# Reading the interface between a minibinder and IF-3

The target was translation initiation factor IF-3 from the Parcubacteria group: MHKRYRINEYIRITPIRVVDENGENLGVIETAEALKTARERGLDLIEISPTANPPVCKIMDFGKFKYEREKGDRERGRGKKKEPELKELRIGFTTGKGDLARTAEKAKEFLERGDKVRISMRLRGREKAHGSLAMEKFKEFLEYIPIVHRLESPPKRFPQGISTVIVKE

The starting minibinder had this sequence: SNNDPEVVDEEDIIEILIRDIAAKIRRKKAAGDPAEEALIREMERKFRMVKRYFRNGDFDNAFRLLQELVAQ

This is the structural model for those sequences.
Amino acid sequence: MHKRYRINEYIRITPIRVVDENGENLGVIETAEALKTARERGLDLIEISPTANPPVCKIMDFGKFKYEREKGDRERGRGKKKEPELKELRIGFTTGKGDLARTAEKAKEFLERGDKVRISMRLRGREKAHGSLAMEKFKEFLEYIPIVHRLESPPKRFPQGISTVIVKE
Amino acid sequence: SNNDPEVVDEEDIIEILIRDIAAKIRRKKAAGDPAEEALIREMERKFRMVKRYFRNGDFDNAFRLLQELVAQ
């Protein structure tokens, strides 16, 4: 779900906790006061934690931030090719359905971006004696991932658990 | 990227927070207060997790931990 983080005069929440450009906590003040302070300094006011109580905003030069980030991306992207990265996701022997669903969705997101995903299940204590059940649970999770994918290698049992790497079909 | 002049992308917010927390940790370490050594170690542990979550595109978990670090 896309969250909305507002900037400057579009911030509707008041009062707010403000952190200034030097990292100083200015305390909880009215948003209009914070915006005035930001403008007097030639800076911006940005919601960085709208769900906090009170919400948190930061004073900073957003234009400079975007410029520096764009410049950094260009330098790393010289040659223009994005190389696949290896992402790591872990599940447990007793991981609940909600966490499995979230992890499966993350795997889909990484695969859609062209990345490889290492899926691992760590086994602890007595769980290590249940290798067959662990492998069944592991394979069931792989089938649960909501995107067509292939195994780069078969799931392998190690002393610490089970692991495999998957890629987008 | 979002071209809406009213909002900032979640990824940008996470990077802003990462920069702030890195600076906050550096300032606390430079201050050298022995009473804060355990806090600093815990902040560094959480910050490493934030960077791992962000690298993996797990913005929800990265943001959750960042909120904890902002409060510290």

All structures and binding effects here are computed predictions that only experiments could confirm.

## The binder's N-terminal loop

The first step made the replacements E6W/F63Y, and the predicted effect was neutral. Binder E6 had formed a backbone hydrogen bond with target I7 and rested against Y10. In a shifted pose, W6 lost that bond, hydrogen-bonded to target Y10 and reached a patch including S120, F158 and I162. On the binder's third helix, Y63 kept its contact with target Y5 and added a hydrogen bond to the I48 backbone. The extra contacts brought no advantage, so the starting design remained the template, the best design so far and the basis for the next step.

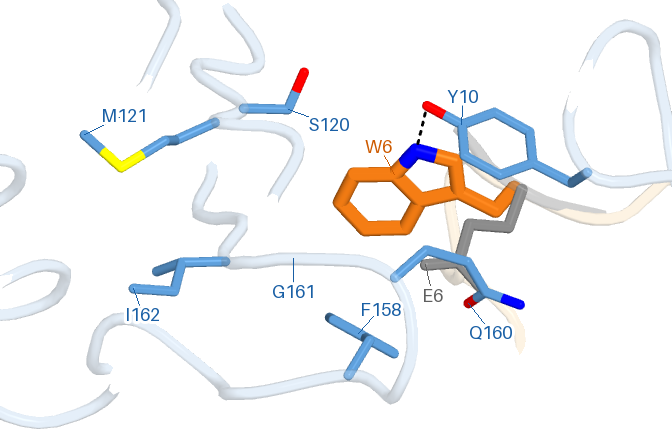
E6W, with the old binder laid onto the new pose, the old side chain gray, the new one orange, and target residues including Y10, S120 and F158 blue. In every panel, a dashed line is a polar contact in that particular model; the text follows the consensus of the predictions, so the two can differ.

N2T also had a neutral predicted effect. Neither asparagine nor threonine made a lasting contact with the target from this loop position, which probably explains the indifference. The template kept N2.

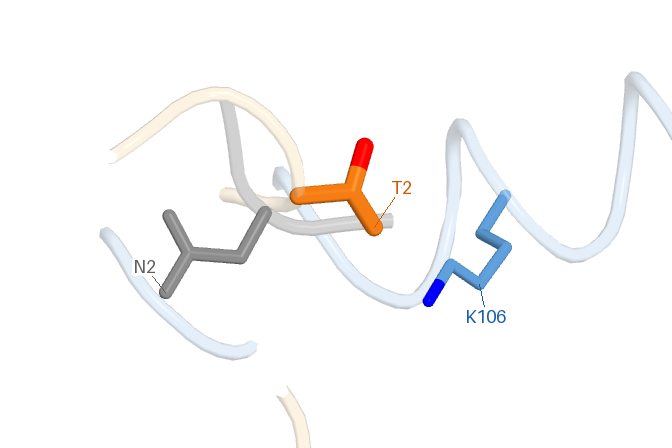
N2T and target K106, with the old binder laid onto the new pose.

## The short strand and the first helix

For I13K/I16M, the predicted effect was strongly negative. Both isoleucines lay on the binder's first helix, I13 against target Y5 and I48, and I16 against target M60, F62 and F65. The variant could not be placed reliably, so its contacts are unknown. Burying a charged lysine on this hydrophobic surface is a plausible cause, although the methionine may have contributed.

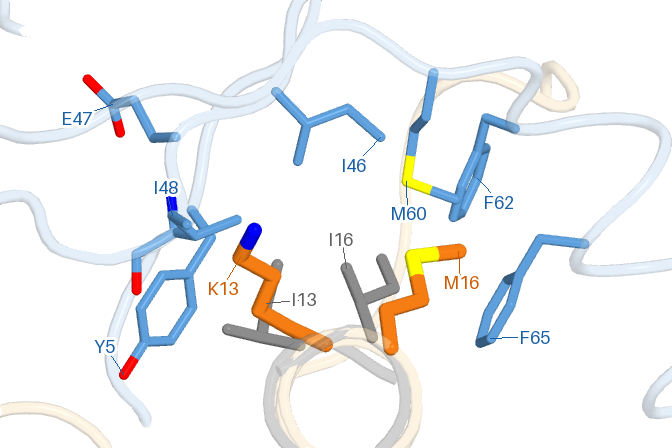
I13K/I16M laid onto the earlier pose, among target Y5, I48, M60, F62 and F65.

I13M/L17F kept both positions hydrophobic, and its predicted effect was strongly negative. In the template, binder I13 and L17 sat a helical turn apart and shared target I48. No dependable arrangement emerged for the variant. A longer chain and a bulky ring may have crowded that shared surface, but their effects could not be separated.

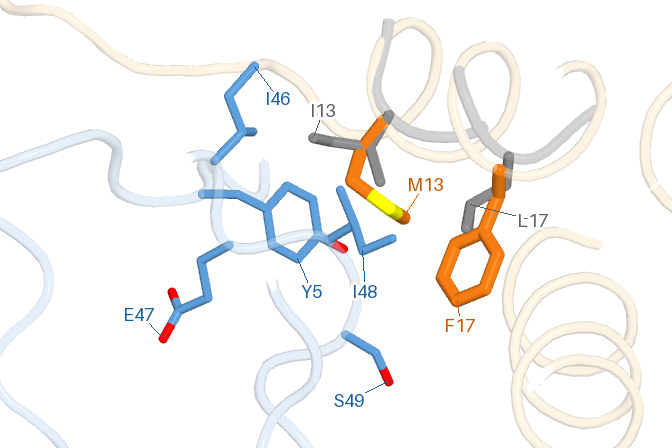
I13M/L17F with target Y5, I46, I48 and S49.

The next step, V8K, had a large negative predicted effect. Binder V8 belonged to a short strand, pairing its backbone with target Y5 while its side chain nestled against I7 and F62. The lysine variant had no well-defined binding mode. Valine suits both a strand and a greasy niche, and a long, charged side chain probably suited this site poorly.

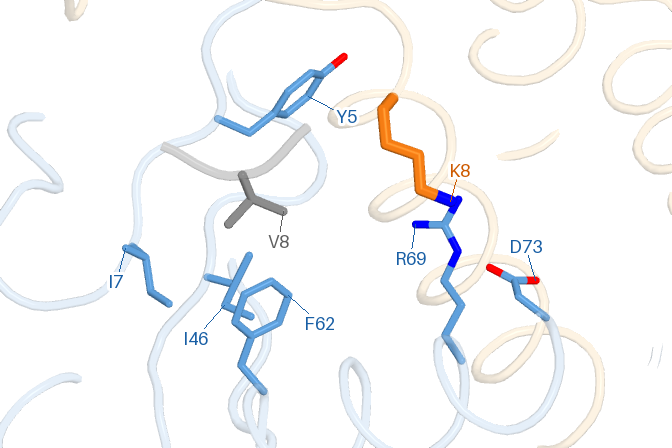
V8K laid onto the earlier pose, with target Y5, I7, I46 and F62.

With E6L/L17I, the predicted effect was again strongly negative. Binder E6 had lain beside target I7 and Y10, and binder L17 against target I48, but the new contacts could not be trusted. Isoleucine branches closer to the backbone than leucine and might have fitted the helix less well. The loop replacement could equally have been responsible.

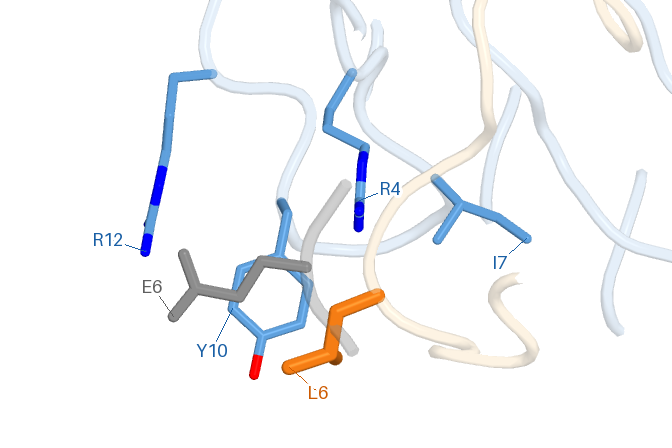
E6L with target R4, I7, Y10 and R12.

E10I/R19K gave a negative predicted effect. On the binder's first helix, E10 had touched target Y5, and R19 had lain against target F65. The variant's position was uncertain, leaving no contacts to explain the result. Losing either a polar residue at the helix start or arginine's flat end group near an aromatic ring could have mattered.

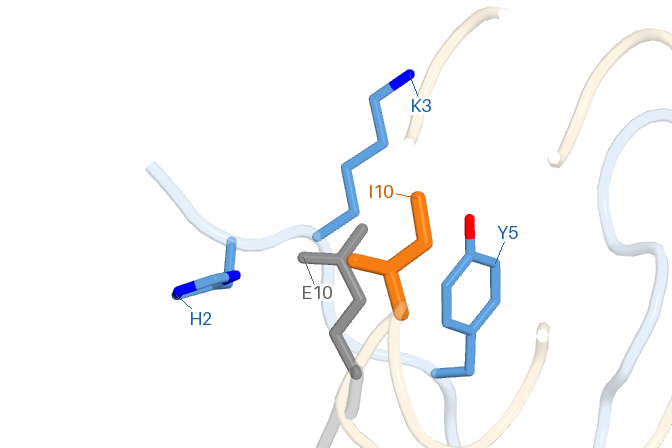
E10I with target H2, K3 and Y5.

The predicted effect of I13L/L17Y was negative. The original pair had covered target Y5 and I48, whereas the variant settled into no convincing pose. Tyrosine brought a large ring and a hydroxyl toward a nonpolar contact, which may have been costly, but this step alone could not assign the loss to either replacement.

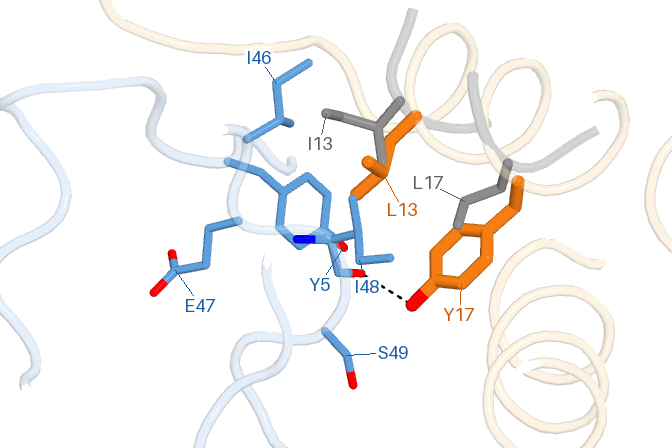
I13L/L17Y with target Y5, I46, I48 and S49.

V8F produced a strongly negative predicted effect. Valine had fitted against target I7 and F62, and with phenylalanine the complex could no longer be modelled with confidence. Since both a charged chain and an aromatic ring had fared badly, binder position 8 appeared sensitive to size and shape, whatever the polarity.

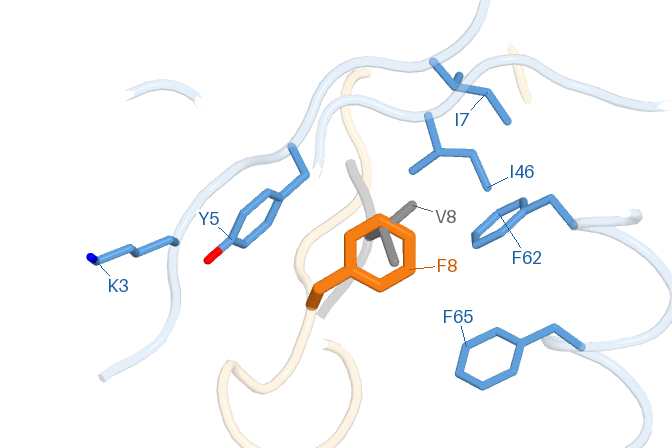
V8F with target Y5, I7, I46, F62 and F65.

For V8I, the predicted effect was neutral. Binder I8 preserved the backbone bond to target Y5 and the contacts with I7 and F62, and it also reached I46. Meanwhile, binder E6 lost its backbone bond to target I7. Isoleucine shares valine's branching at the beta carbon, which probably explains why it was tolerated. The starting design was still the template.

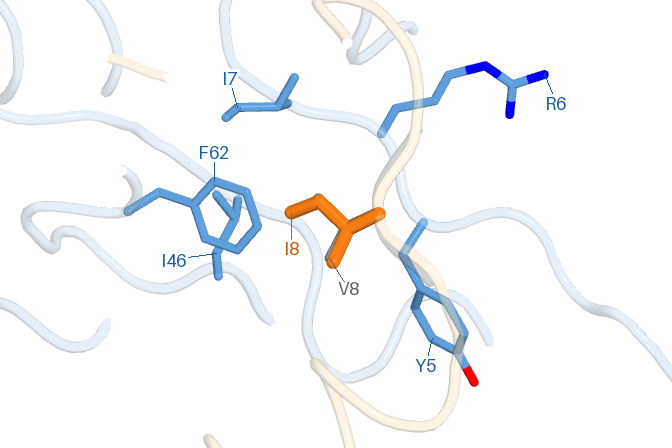
V8I with target Y5, I7, I46 and F62.

I13L on its own had a positive predicted effect and became the new template. Binder L13 retained target Y5 and I48 while extending to I46 and M60, suggesting that leucine's more distant branch filled this hydrophobic patch better. The pose shifted, and binder E10 gained a backbone bond with target K3 and a hydrogen bond to Y5. Salt bridges from binder E11 to target R69 and from binder D12 to target K66 were lost. The result also pointed to L17Y as the liability in I13L/L17Y.

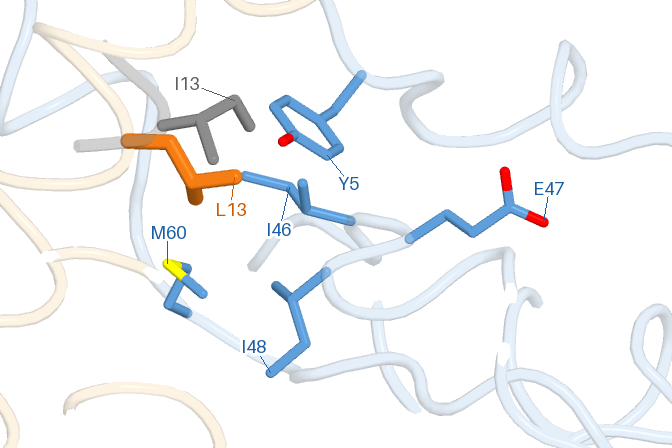
I13L with target Y5, I46, I48 and M60.

On this template, the predicted effect of V8M was negative. Binder V8 had by now been touching target I7, I46 and F62. Methionine kept the backbone pairing with target Y5 and the contacts with I7 and I46, but lost F62, and binder E15 came away from target F65. A flexible, unbranched chain seemed a poorer fit than a compact one, and V8 stayed.

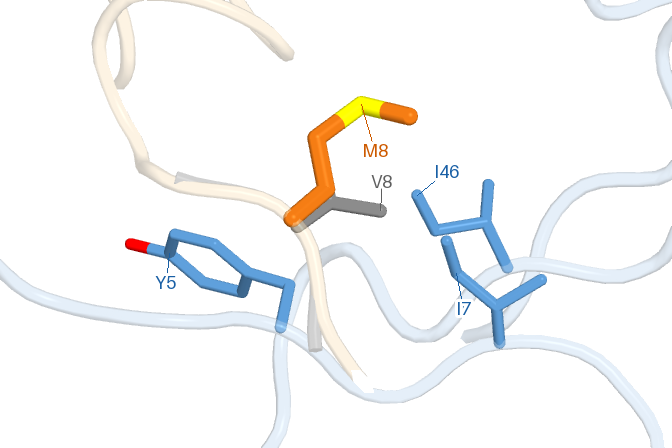
V8M with target Y5, I7 and I46, the old binder laid onto the new pose.

V7Y, at the neighbouring strand position, had a positive predicted effect. Binder V7 had lain against target R4 and Y5, and tyrosine extended that contact to R6. Aromatic rings sit well against arginine side chains, which may account for the gain. Binder E6 also acquired a salt bridge with target R12, and binder Q67 a hydrogen bond to target S49. V7Y joined I13L in the template.

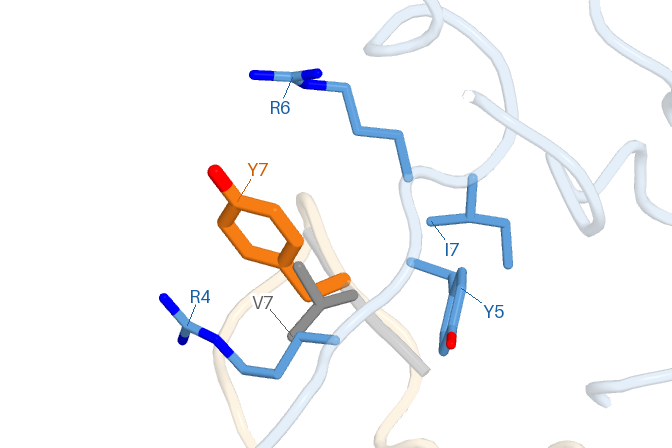
V7Y with target R4, Y5, R6 and I7.

L13S followed, with a strongly negative predicted effect. Binder L13 had spanned target Y5, I46, I48 and M60, and the serine variant had no reliable placement. Small and polar, serine would probably leave this patch unfilled. The template retained leucine.

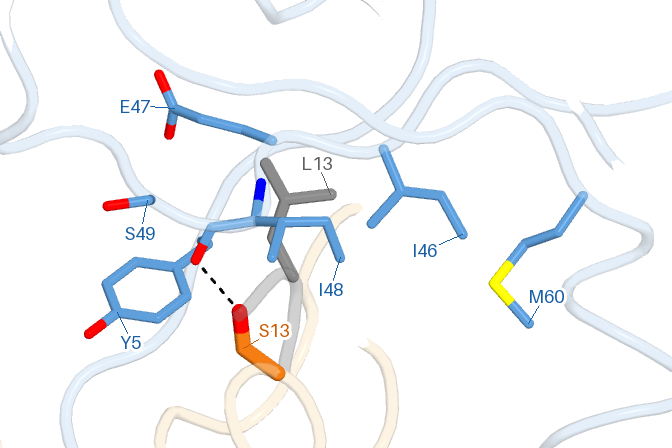
L13S with target Y5, I46, I48 and M60.

## The loop beside target Y10 and the helical faces

The predicted effect of E6H was neutral. Histidine maintained the backbone bond to target I7 and the contact with Y10 but gave up the salt bridge to R12, and binder V70 lost touch with target K58. That salt bridge therefore seemed dispensable. The template did not change.

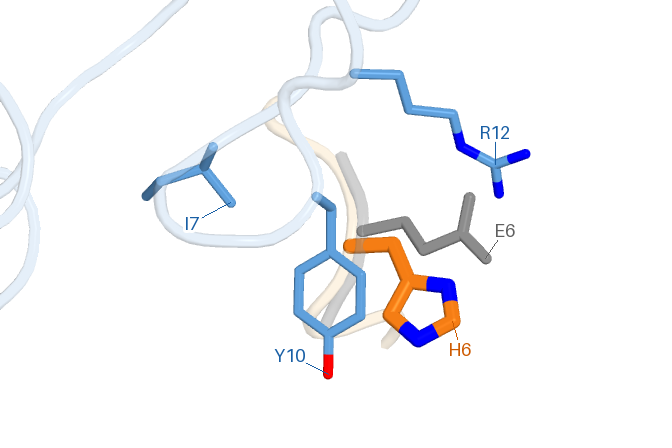
E6H with target I7, Y10 and R12.

The combination E6H/F63M had a positive predicted effect, and both replacements entered the template. Binder H6 again kept target I7 and Y10 and lost R12, this time adding a hydrogen bond to Y10. Binder M63 touched target Y5 and I48, just as F63 had. The pose shifted, however: binder R19 and R26 formed salt bridges with target E112 and E105, respectively, and binder R48 met target E143, while binder Q67 lost its hydrogen bond to target S49. Because E6H alone was neutral, the gain pointed to F63M, by itself or in concert with histidine. Flexible methionine may have let the helices settle differently.

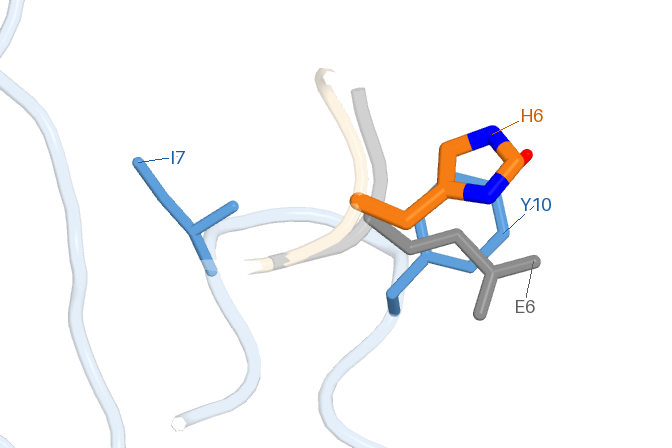
E6H with target I7 and Y10, the old binder laid onto the new pose.

For I16W, the predicted effect was negative, and the template kept isoleucine. Tryptophan preserved the contacts with target M60, F62 and F65, reached K58 and hydrogen-bonded to the D61 backbone. Yet binder L17 lost target M60, and binder V70 lost target K58. The large ring may have gained its contacts at its neighbours' expense.

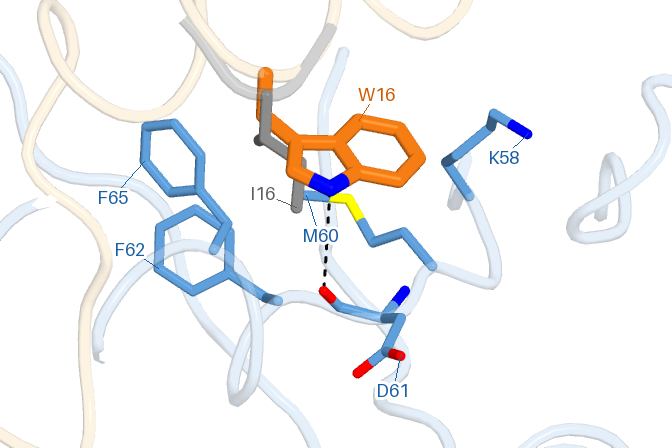
I16W with target K58, M60, D61, F62 and F65.

## The interface as a whole

The best design carried E6H/V7Y/I13L/F63M. Relative to the start, the predicted effect was strongly positive, and the interface was modelled with confidence.

Its sequence was: SNNDPHYVDEEDLIEILIRDIAAKIRRKKAAGDPAEEALIREMERKFRMVKRYFRNGDFDNAMRLLQELVAQ

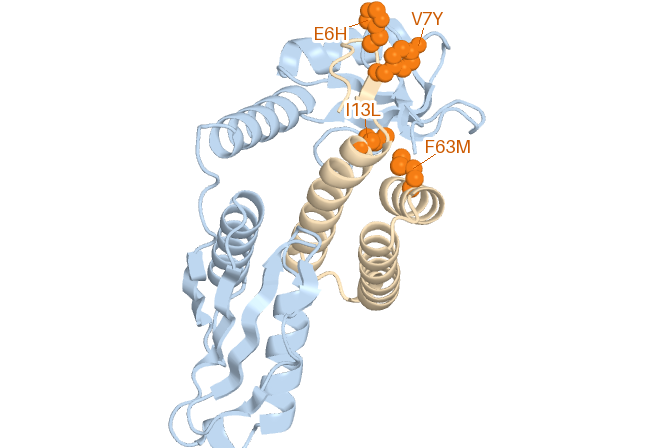
The final complex, with the target pale blue, the binder pale orange and the side chains that differ from the start as orange spheres.

Against this target, the predictions favored a short strand paired with the backbone of target Y5, next to a helix bearing medium-sized aliphatic side chains. Binder position 8 did best with valine or isoleucine against target I7, I46 and F62. Position 13 favored leucine against target Y5, I46 and I48. Binder I16, facing target M60, F62 and F65, and the adjacent L17 were best left alone, although most evidence there came from paired replacements.

Around that core, the predictions favored tyrosine at binder position 7, beside target R4 and R6, and methionine at position 63 in the company of histidine at position 6. Complementary charges lined the rim, with binder D4, D12 and D20 meeting target R4, R69 and K58, and binder R19, R26 and K51 meeting target E112, E105 and E143. The predictions argued against charged or small polar residues in the core, against large rings at binder positions 8, 16 and 17, and against treating extra contacts as proof of a better fit.